Editing a nanobody against a Streptococcus suis protein

The target is the UPF0346 protein SSU05_1322 from Streptococcus suis.

Target sequence: MRRSFYSWLMTQRNPKSNEPVAILADYAFDESDFPKQSDNFDEVSRFLEESASFAFSMSDFDAIWEDYLGH

Starting nanobody, numbered sequentially along its chain: QVQLVESGGGLVQAGGSLRLSCAASGRTEVVVAMGWFRQAPGKEREIVGAINTKDGRTYYADSVRGRVTISRDYAQNTVYLQMNSLKPEDTAVYYCAAAFYWTRRSVSNAEKYFYWGQGTQVTVSS

Here is the predicted structure of the unmutated complex.
């Protein structure tokens, strides 16, 4: 069973944190167009690249995705 | 952590100009948006304008468009708000704020700014 990235990401919300995962979670919470049903790395990655500028790098996003997968 | 300190506020006659500065220190590399907000007595805090620290894009509120310019001194981590043709309704406390990301929706939303300065008073006399 594969949960969506968004569903997992919402468990990572922390409004007092500036860590990449907390920043991404804050953004996604208020982004109505976020692909909330997706479990696909390329789909989520492409959406983020088109929608926002972030301080964190693509390697930070890769690490967030690895945490989602439970590595 | 990022610290923001505004300066340059004061009393100015209507029609005049004023330049505000916001000096940023600390871990400024996490900042993607530097915004200027203002709050007049009895009103909610509102966006004046913002600059994207990664690509230099700017945003200006319609109420000030054409009268303000935001610029940045890359060497000193300082953002400026140049205000011209000042009106009494520009009277407010002006705040510098910093955010971790930039989107069309986030740039004007004060709730998306994580770090805030203490504010500097601008008073425009008639």
């Amino acid at each position: 069973m594969r949960r969506s990235f968004y569903s997992w990401l919402m468990t990572q919300r922390n409004p007092k944190s500036n860590e990449p995962v907390a920043i991404l979670a804050d953004y996604a919470f208020d982004e109505s167009d976020f692909p909330k049903q997706s479990d696909n790395f390329d789909e989520v990655s492409r959406f983020l690249e088109e929608s926002a500028s972030f301080a964190f790098s693509m390697s930070d996003f890769d690490a967030i995705w690895e945490d989602y997968l439970g590595h | 952590q990022v610290q923001l300190v505004e300066s340059g506020g004061g009393l100015v006659q209507a029609g005049g100009s004023l330049r505000l500065s916001c000096a940023a220190s600390g871990r400024t590399e996490v900042v993607v948006a530097m915004g200027w907000f203002r709050q007049a007595p009895g009103k909610e805090r509102e966006i004046v304008g913002a600059i994207n620290t990664k690509d230099g894009r700017t945003y200006y509120a319609d109420s000030v468009r054409g009268r303000v310019t935001i610029s940045r001194d890359y060497a000193q981590n300082t953002v400026y708000l140049q205000m011209n043709s000042l009106k009494p309704e520009d009277t407010a406390v002006y705040y510098c704020a910093a955010a971790f990301y930039w989107t069309r929706r986030s740039v004007s939303n004060a709730e998306k700014y994580f770090y805030w300065g203490q504010g500097t008073q601008v008073t425009v006399s008639s």

All structures and binding changes here are computed rather than measured, with each outcome reflecting how a structure prediction model scores that variant's interface.

What happens on changing the binder's tyrosine 101 to glutamine? This CDR3 residue hydrogen bonds to target Asp26 and rests against target Tyr27 and Phe54.

Prediction: The variant is inferior by the score to its parent, the starting design. The model cannot place it reliably on the target. Glutamine can form hydrogen bonds, but probably cannot replace the ring's packing against aromatic neighbors.

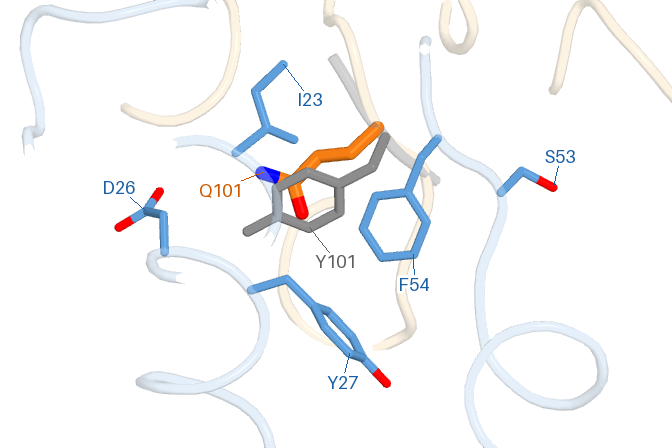
Binder tyrosine 101 (old side chain, gray) to glutamine (new, orange), with target residues including Asp26, Tyr27 and Phe54 in blue. Each close-up shows one of several predicted models, with close polar atoms joined by dashes; a bond that most other predictions lack is treated as absent in the text.

What about editing phenylalanine 100 to tryptophan, threonine 103 to methionine and phenylalanine 114 to histidine, all in CDR3? Binder Phe100 touches target Asn18 and Ile23, Thr103 touches target Tyr27 and Ala52, and Phe114 touches target Lys16.

Prediction: The combination is predicted to be neutral, and the parent stays. Trp100 adds target Ser17, Met103 trades target Ala52 for Asp30 and Glu31, and His114 only grazes target Asp26. Binder Arg105 gains a salt bridge to target Asp33, while binder Lys112 loses its bridge to target Asp26. Gains and losses may cancel.

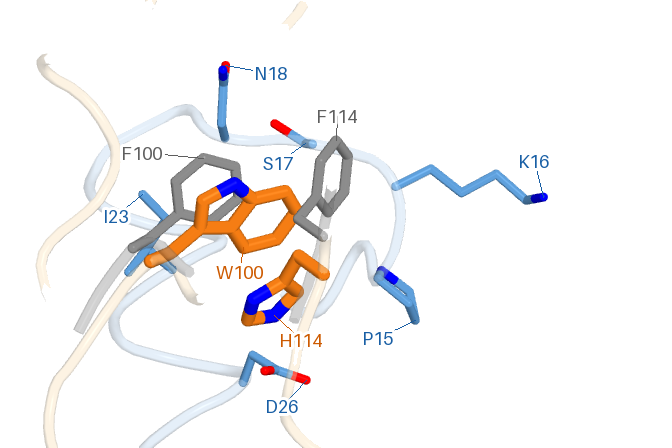
Binder phenylalanine 100 to tryptophan and phenylalanine 114 to histidine, with target Lys16, Ser17, Asn18, Ile23 and Asp26.

How does the binder fare with tyrosine 101 to leucine, replacing the ring beside target Asp26, Tyr27 and Phe54?

Prediction: By the model, it is less likely to bind. No dependable pose emerges. Leucine has neither a flat ring nor a hydroxyl, so hydrophobicity alone appears insufficient here.

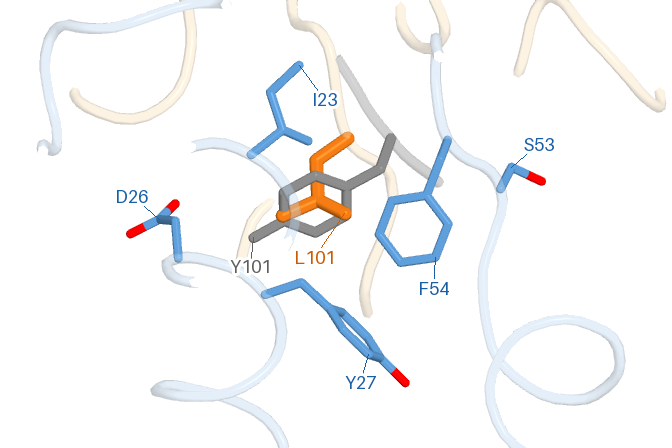
Binder tyrosine 101 to leucine, with target Asp26, Tyr27 and Phe54.

What follows from phenylalanine 100 to asparagine, tyrosine 101 to isoleucine and phenylalanine 114 to leucine? Between them, these binder rings meet target Lys16, Asn18, Ile23, Asp26, Tyr27 and Phe54.

Prediction: The set is predicted to be deleterious, and the binder's placement becomes uncertain. Lost aromatic surface is a plausible cause, though no single edit can be blamed.

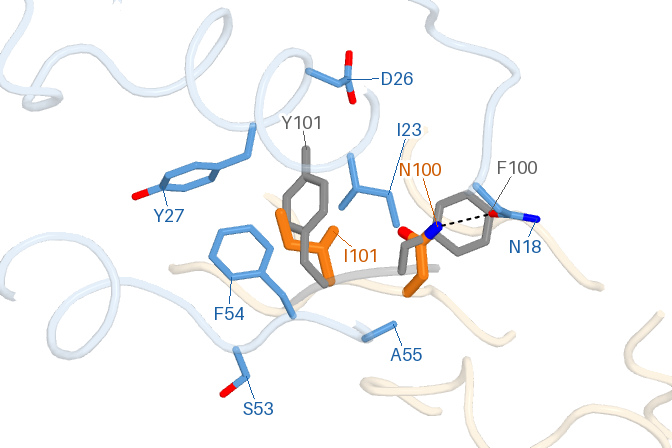
Binder phenylalanine 100 to asparagine and tyrosine 101 to isoleucine, with target Asn18, Ile23, Tyr27 and Phe54.

What if the only edit is phenylalanine 100 to glutamate, where the binder lies against target Asn18 and Ile23?

Prediction: The score rates this variant inferior. It has no convincing docked arrangement. A carboxylate is costly to remove from water and probably suits the nonpolar side chain of target Ile23 poorly.

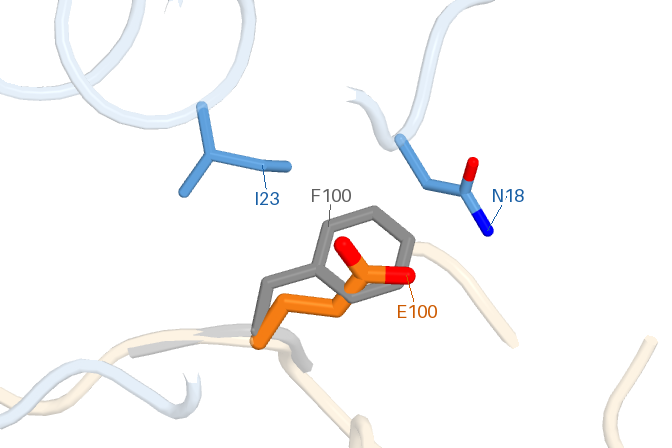
Binder phenylalanine 100 to glutamate, with target Asn18 and Ile23.

How do asparagine 52 to arginine, tyrosine 101 to aspartate and lysine 112 to arginine act together? Binder Asn52, in CDR2, brushes target Ser53. In CDR3, Tyr101 meets target Asp26, Tyr27 and Phe54, and Lys112 forms salt bridges with target Asp26 and Asp30.

Prediction: The model makes this variant far less likely to bind and finds no trustworthy pose. Asp101 would put a negative charge near target Asp26 while removing the ring, but either arginine could also contribute.

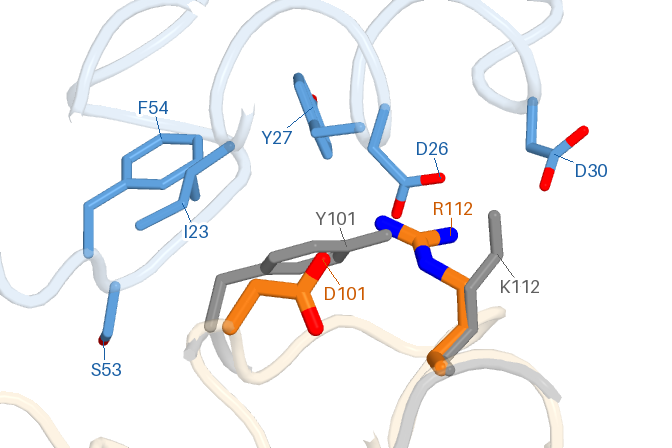
Binder tyrosine 101 to aspartate and lysine 112 to arginine, laid onto the parent's pose, with target Asp26, Tyr27, Asp30 and Phe54.

What is the effect of arginine 105 to isoleucine? This CDR3 arginine makes a salt bridge with target Glu31.

Prediction: The variant is about level by the score, so the parent is kept. Ile105 makes no lasting contact with the target. The bridge seems to add little in this parent, as is common for charge pairs exposed to water.

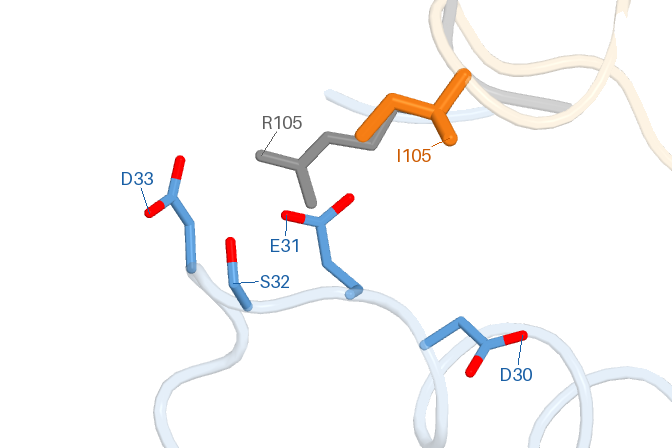
Binder arginine 105 to isoleucine, with target Asp30, Glu31, Ser32 and Asp33.

What does tyrosine 101 to serine do, at the binder's contact with target Asp26, Tyr27 and Phe54?

Prediction: This edit is predicted to be deleterious, leaving the complex poorly defined. Serine keeps a hydroxyl, but is probably too short to reach target Asp26 or fill the ring's space.

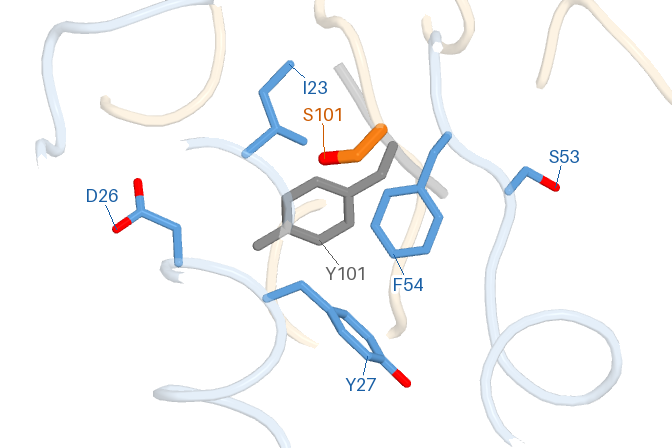
Binder tyrosine 101 to serine, with target Asp26, Tyr27 and Phe54.

And threonine 103 to serine, which removes a methyl group where CDR3 touches target Tyr27 and Ala52?

Prediction: The variant is superior by the score and becomes the parent. Ser103 keeps those contacts. Binder Tyr101 now also reaches target Ile23, and binder Arg105 settles against target Glu31 and gains a salt bridge to target Asp33. Losing the methyl may let the loop sit more closely.

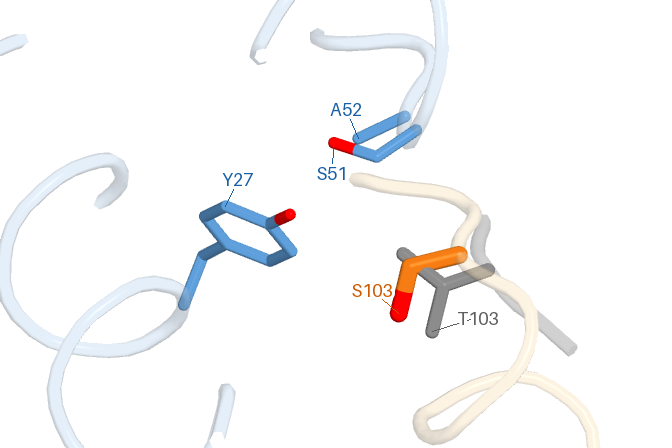
Binder threonine 103 to serine, with target Tyr27, Ser51 and Ala52.

What comes of asparagine 52 to threonine? In the new parent, this CDR2 residue hydrogen bonds to target Ser53.

Prediction: The edit is predicted to be strongly deleterious. The model no longer settles on a pose. Threonine is polar too, but its shorter, branched side chain may be unable to reproduce that bond.

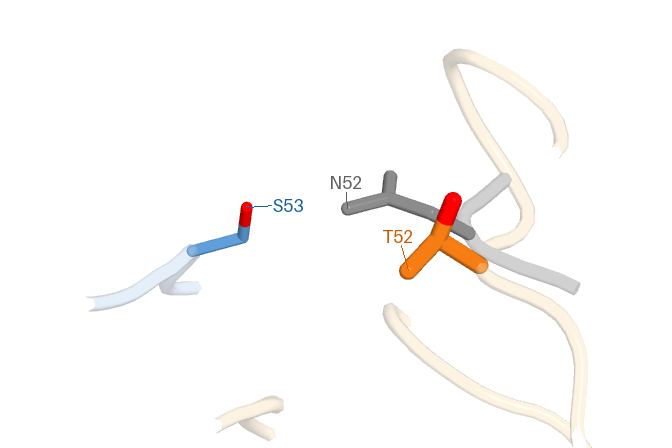
Binder asparagine 52 to threonine, with target Ser53.

How does tyrosine 101 to arginine compare? The binder's ring now contacts target Ile23, Asp26, Tyr27 and Phe54, and keeps its hydrogen bond to that aspartate.

Prediction: By the score it is far inferior, and its position on the target is unresolved. Although arginine could in principle pair with target Asp26, a flexible, charged chain apparently cannot stand in for the ring.

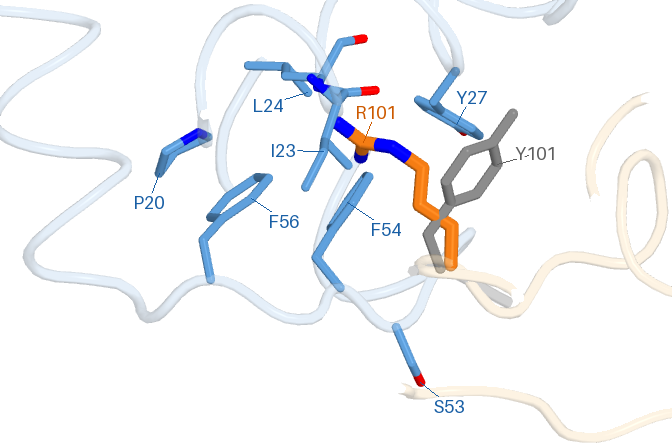
Binder tyrosine 101 to arginine, laid onto the parent's pose, with target Ile23, Tyr27 and Phe54.

What about phenylalanine 100 to tyrosine, adding a hydroxyl to the binder ring that touches target Asn18 and Ile23?

Prediction: This variant is far more likely to bind, by the model, and is the new parent. Tyr100 touches the same residues, so the contacts do not explain the large gain. A ring with a polar tip may suit a patch that is part amide and part hydrocarbon.

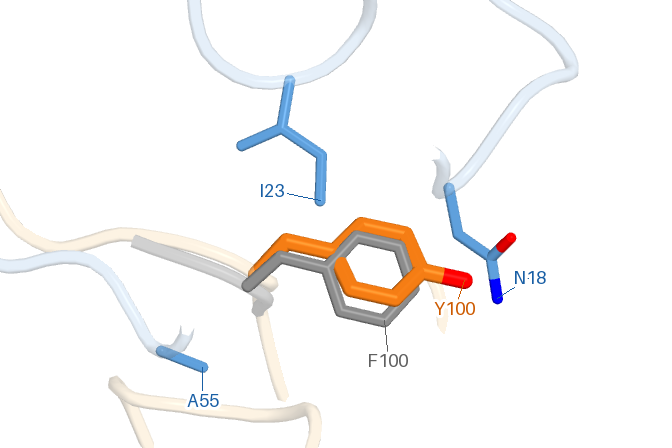
Binder phenylalanine 100 to tyrosine, with target Asn18, Ile23 and Ala55.

What results from combining tyrosine 101 to arginine, serine 103 to histidine and lysine 112 to leucine? Binder Tyr101 meets target Asp26, Tyr27 and Phe54, Ser103 meets target Tyr27 and Ala52, and Lys112 pairs with target Asp26 and Asp30.

Prediction: Together they are predicted to be highly deleterious, with no reliable complex. Arg101 was already very costly alone and may be enough to explain this, so the other edits cannot be judged separately.

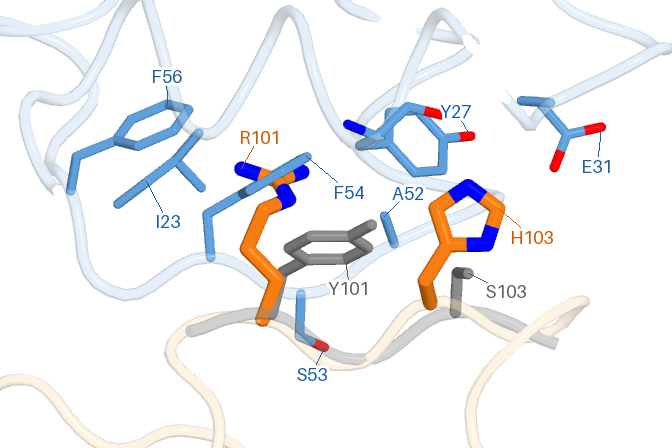
Binder tyrosine 101 to arginine and serine 103 to histidine, laid onto the parent's pose, with target Tyr27, Glu31, Ala52 and Phe54.

How does the binder respond to serine 103 to asparagine, at its contact with target Tyr27 and Ala52?

Prediction: The score puts this variant far below the parent. Asn103 still touches target Tyr27 and hydrogen bonds to target Glu31, but leaves target Ala52. Binder Phe114 regains target Lys16. The added contacts do not compensate, perhaps because the amide fits poorly at this point in the loop.

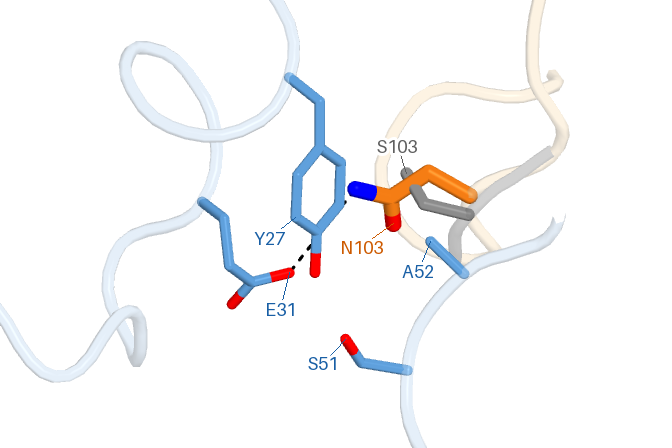
Binder serine 103 to asparagine, with target Tyr27, Glu31 and Ala52.

What happens with valine 30 to isoleucine, serine 108 to proline and phenylalanine 114 to glutamine? Binder Val30, in CDR1, grazes target Ala55, while Ser108 and Phe114 in CDR3 have no persistent target contact in this parent.

Prediction: The combination is predicted to be beneficial, and all three edits carry forward. Ile30 lightly touches target Asn18 and Ala55, and Pro108 and Gln114 make no steady contact. This explains little of the gain. Proline might stiffen the loop, but no edit can be credited alone.

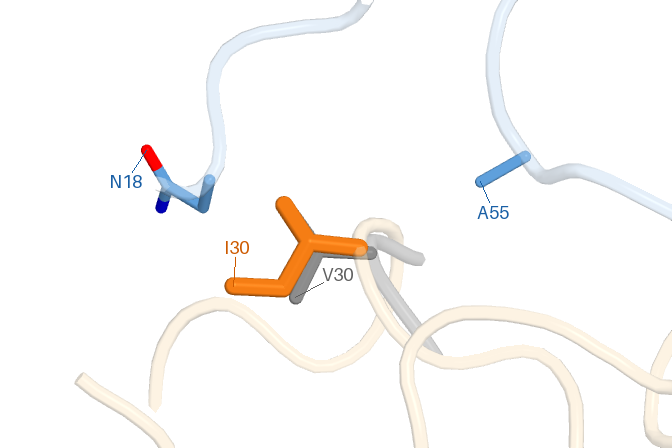
Binder valine 30 to isoleucine, with target Asn18 and Ala55.

What is the effect of serine 103 to glycine, given that the binder's serine now rests on target Tyr27?

Prediction: Binding becomes much less likely, by the model. Gly103 loses target Tyr27 and only skims target Ser51, and binder Arg105 loses its bridge to target Asp33. Removing the side chain probably costs packing and loosens the loop.

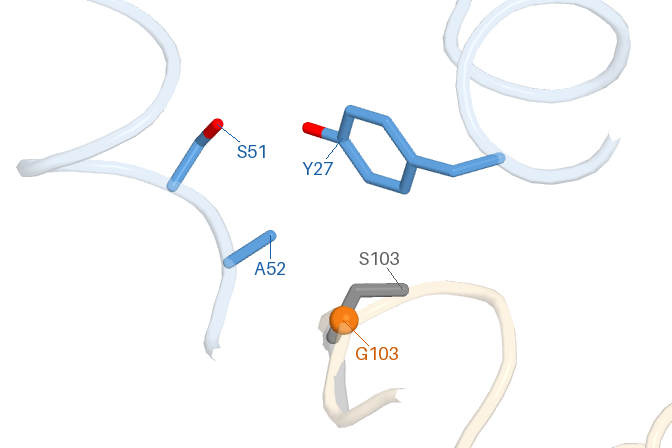
Binder serine 103 to glycine, with target Tyr27, Ser51 and Ala52.

How do glutamate 29 to phenylalanine, valine 32 to threonine and arginine 57 to phenylalanine fare together? In CDR1, Glu29 brushes target Ala55, and Val32 lies against target Ser53, Phe54 and Ala55. In CDR2, Arg57 hydrogen bonds to target Ser53.

Prediction: The variant is inferior by the score, and the parent stands. Phe29 still only brushes target Ala55, and Phe57 has no stable contact. Thr32 bonds to the backbone of target Ser53 while touching target Phe54 and Ala55. Binder Arg104 gains bonds to the target backbone at Glu49 and Ser51, but binder Tyr101 loses target Asp26 and binder Ser103 loses target Tyr27. The edits together may shift CDR3 out of its preferred seat.

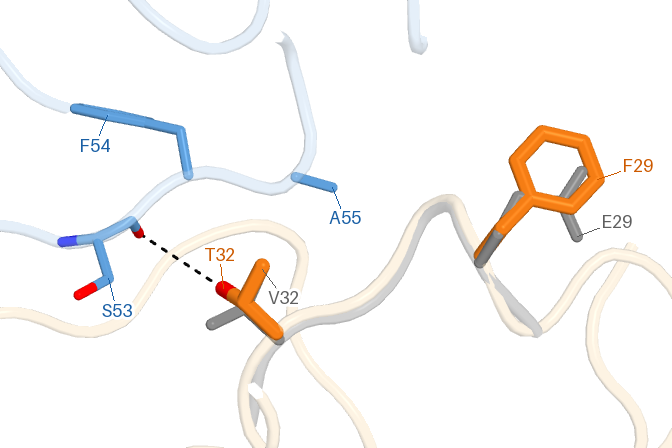
Binder valine 32 to threonine and glutamate 29 to phenylalanine, with target Ser53, Phe54 and Ala55.

The best design overall carries valine 30 to isoleucine, phenylalanine 100 to tyrosine, threonine 103 to serine, serine 108 to proline and phenylalanine 114 to glutamine. It is far superior to the start by the score, and its interface is predicted with confidence.

Final sequence: QVQLVESGGGLVQAGGSLRLSCAASGRTEIVVAMGWFRQAPGKEREIVGAINTKDGRTYYADSVRGRVTISRDYAQNTVYLQMNSLKPEDTAVYYCAAAYYWSRRSVPNAEKYQYWGQGTQVTVSS

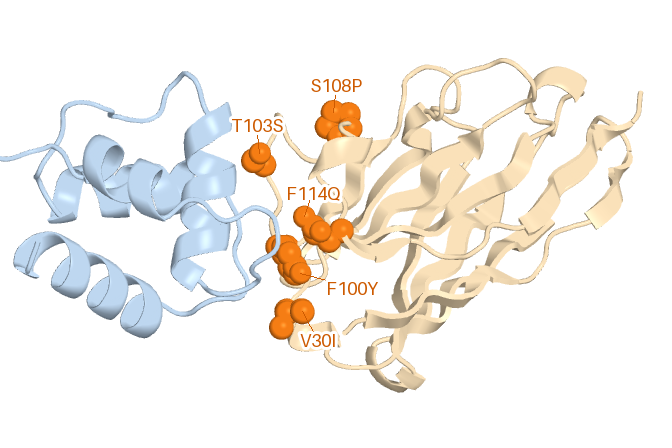
The whole final complex, with the target pale blue, the binder pale orange and the side chains that differ from the start as orange spheres.

Against this target, the predictions favor adjacent tyrosines in CDR3. Binder Tyr101 offers a ring to target Tyr27 and Phe54 and a hydrogen bond to target Asp26, and every variant replacing it is inferior, whether the substitute is polar, aliphatic or charged. At binder position 100, against target Asn18 and Ile23, they favor tyrosine well above phenylalanine and disfavor glutamate. At binder position 103, beside target Tyr27, serine is preferred to threonine, while glycine and asparagine are best avoided. Size alone is not the rule there, since methionine is tolerated in one combination.

Around this core, the predictions favor keeping binder Asn52 rather than threonine. It hydrogen bonds to target Ser53, as do binder Arg57 and the backbone of binder Trp102. Binder Val32 covers target Ser53 to Ala55, and binder Lys112 supplies a positive charge for target Asp26 and Asp30. Keeping Val32, Arg57 and Lys112 in the binder is the cautious choice, though none was edited alone. Binder Arg105 pairs with target Glu31 and Asp33 in the final design, but was dispensable in the starting one. Overall, the predictions favor preserving the aromatic contacts and the short polar side chains around them over adding new contacts at their expense.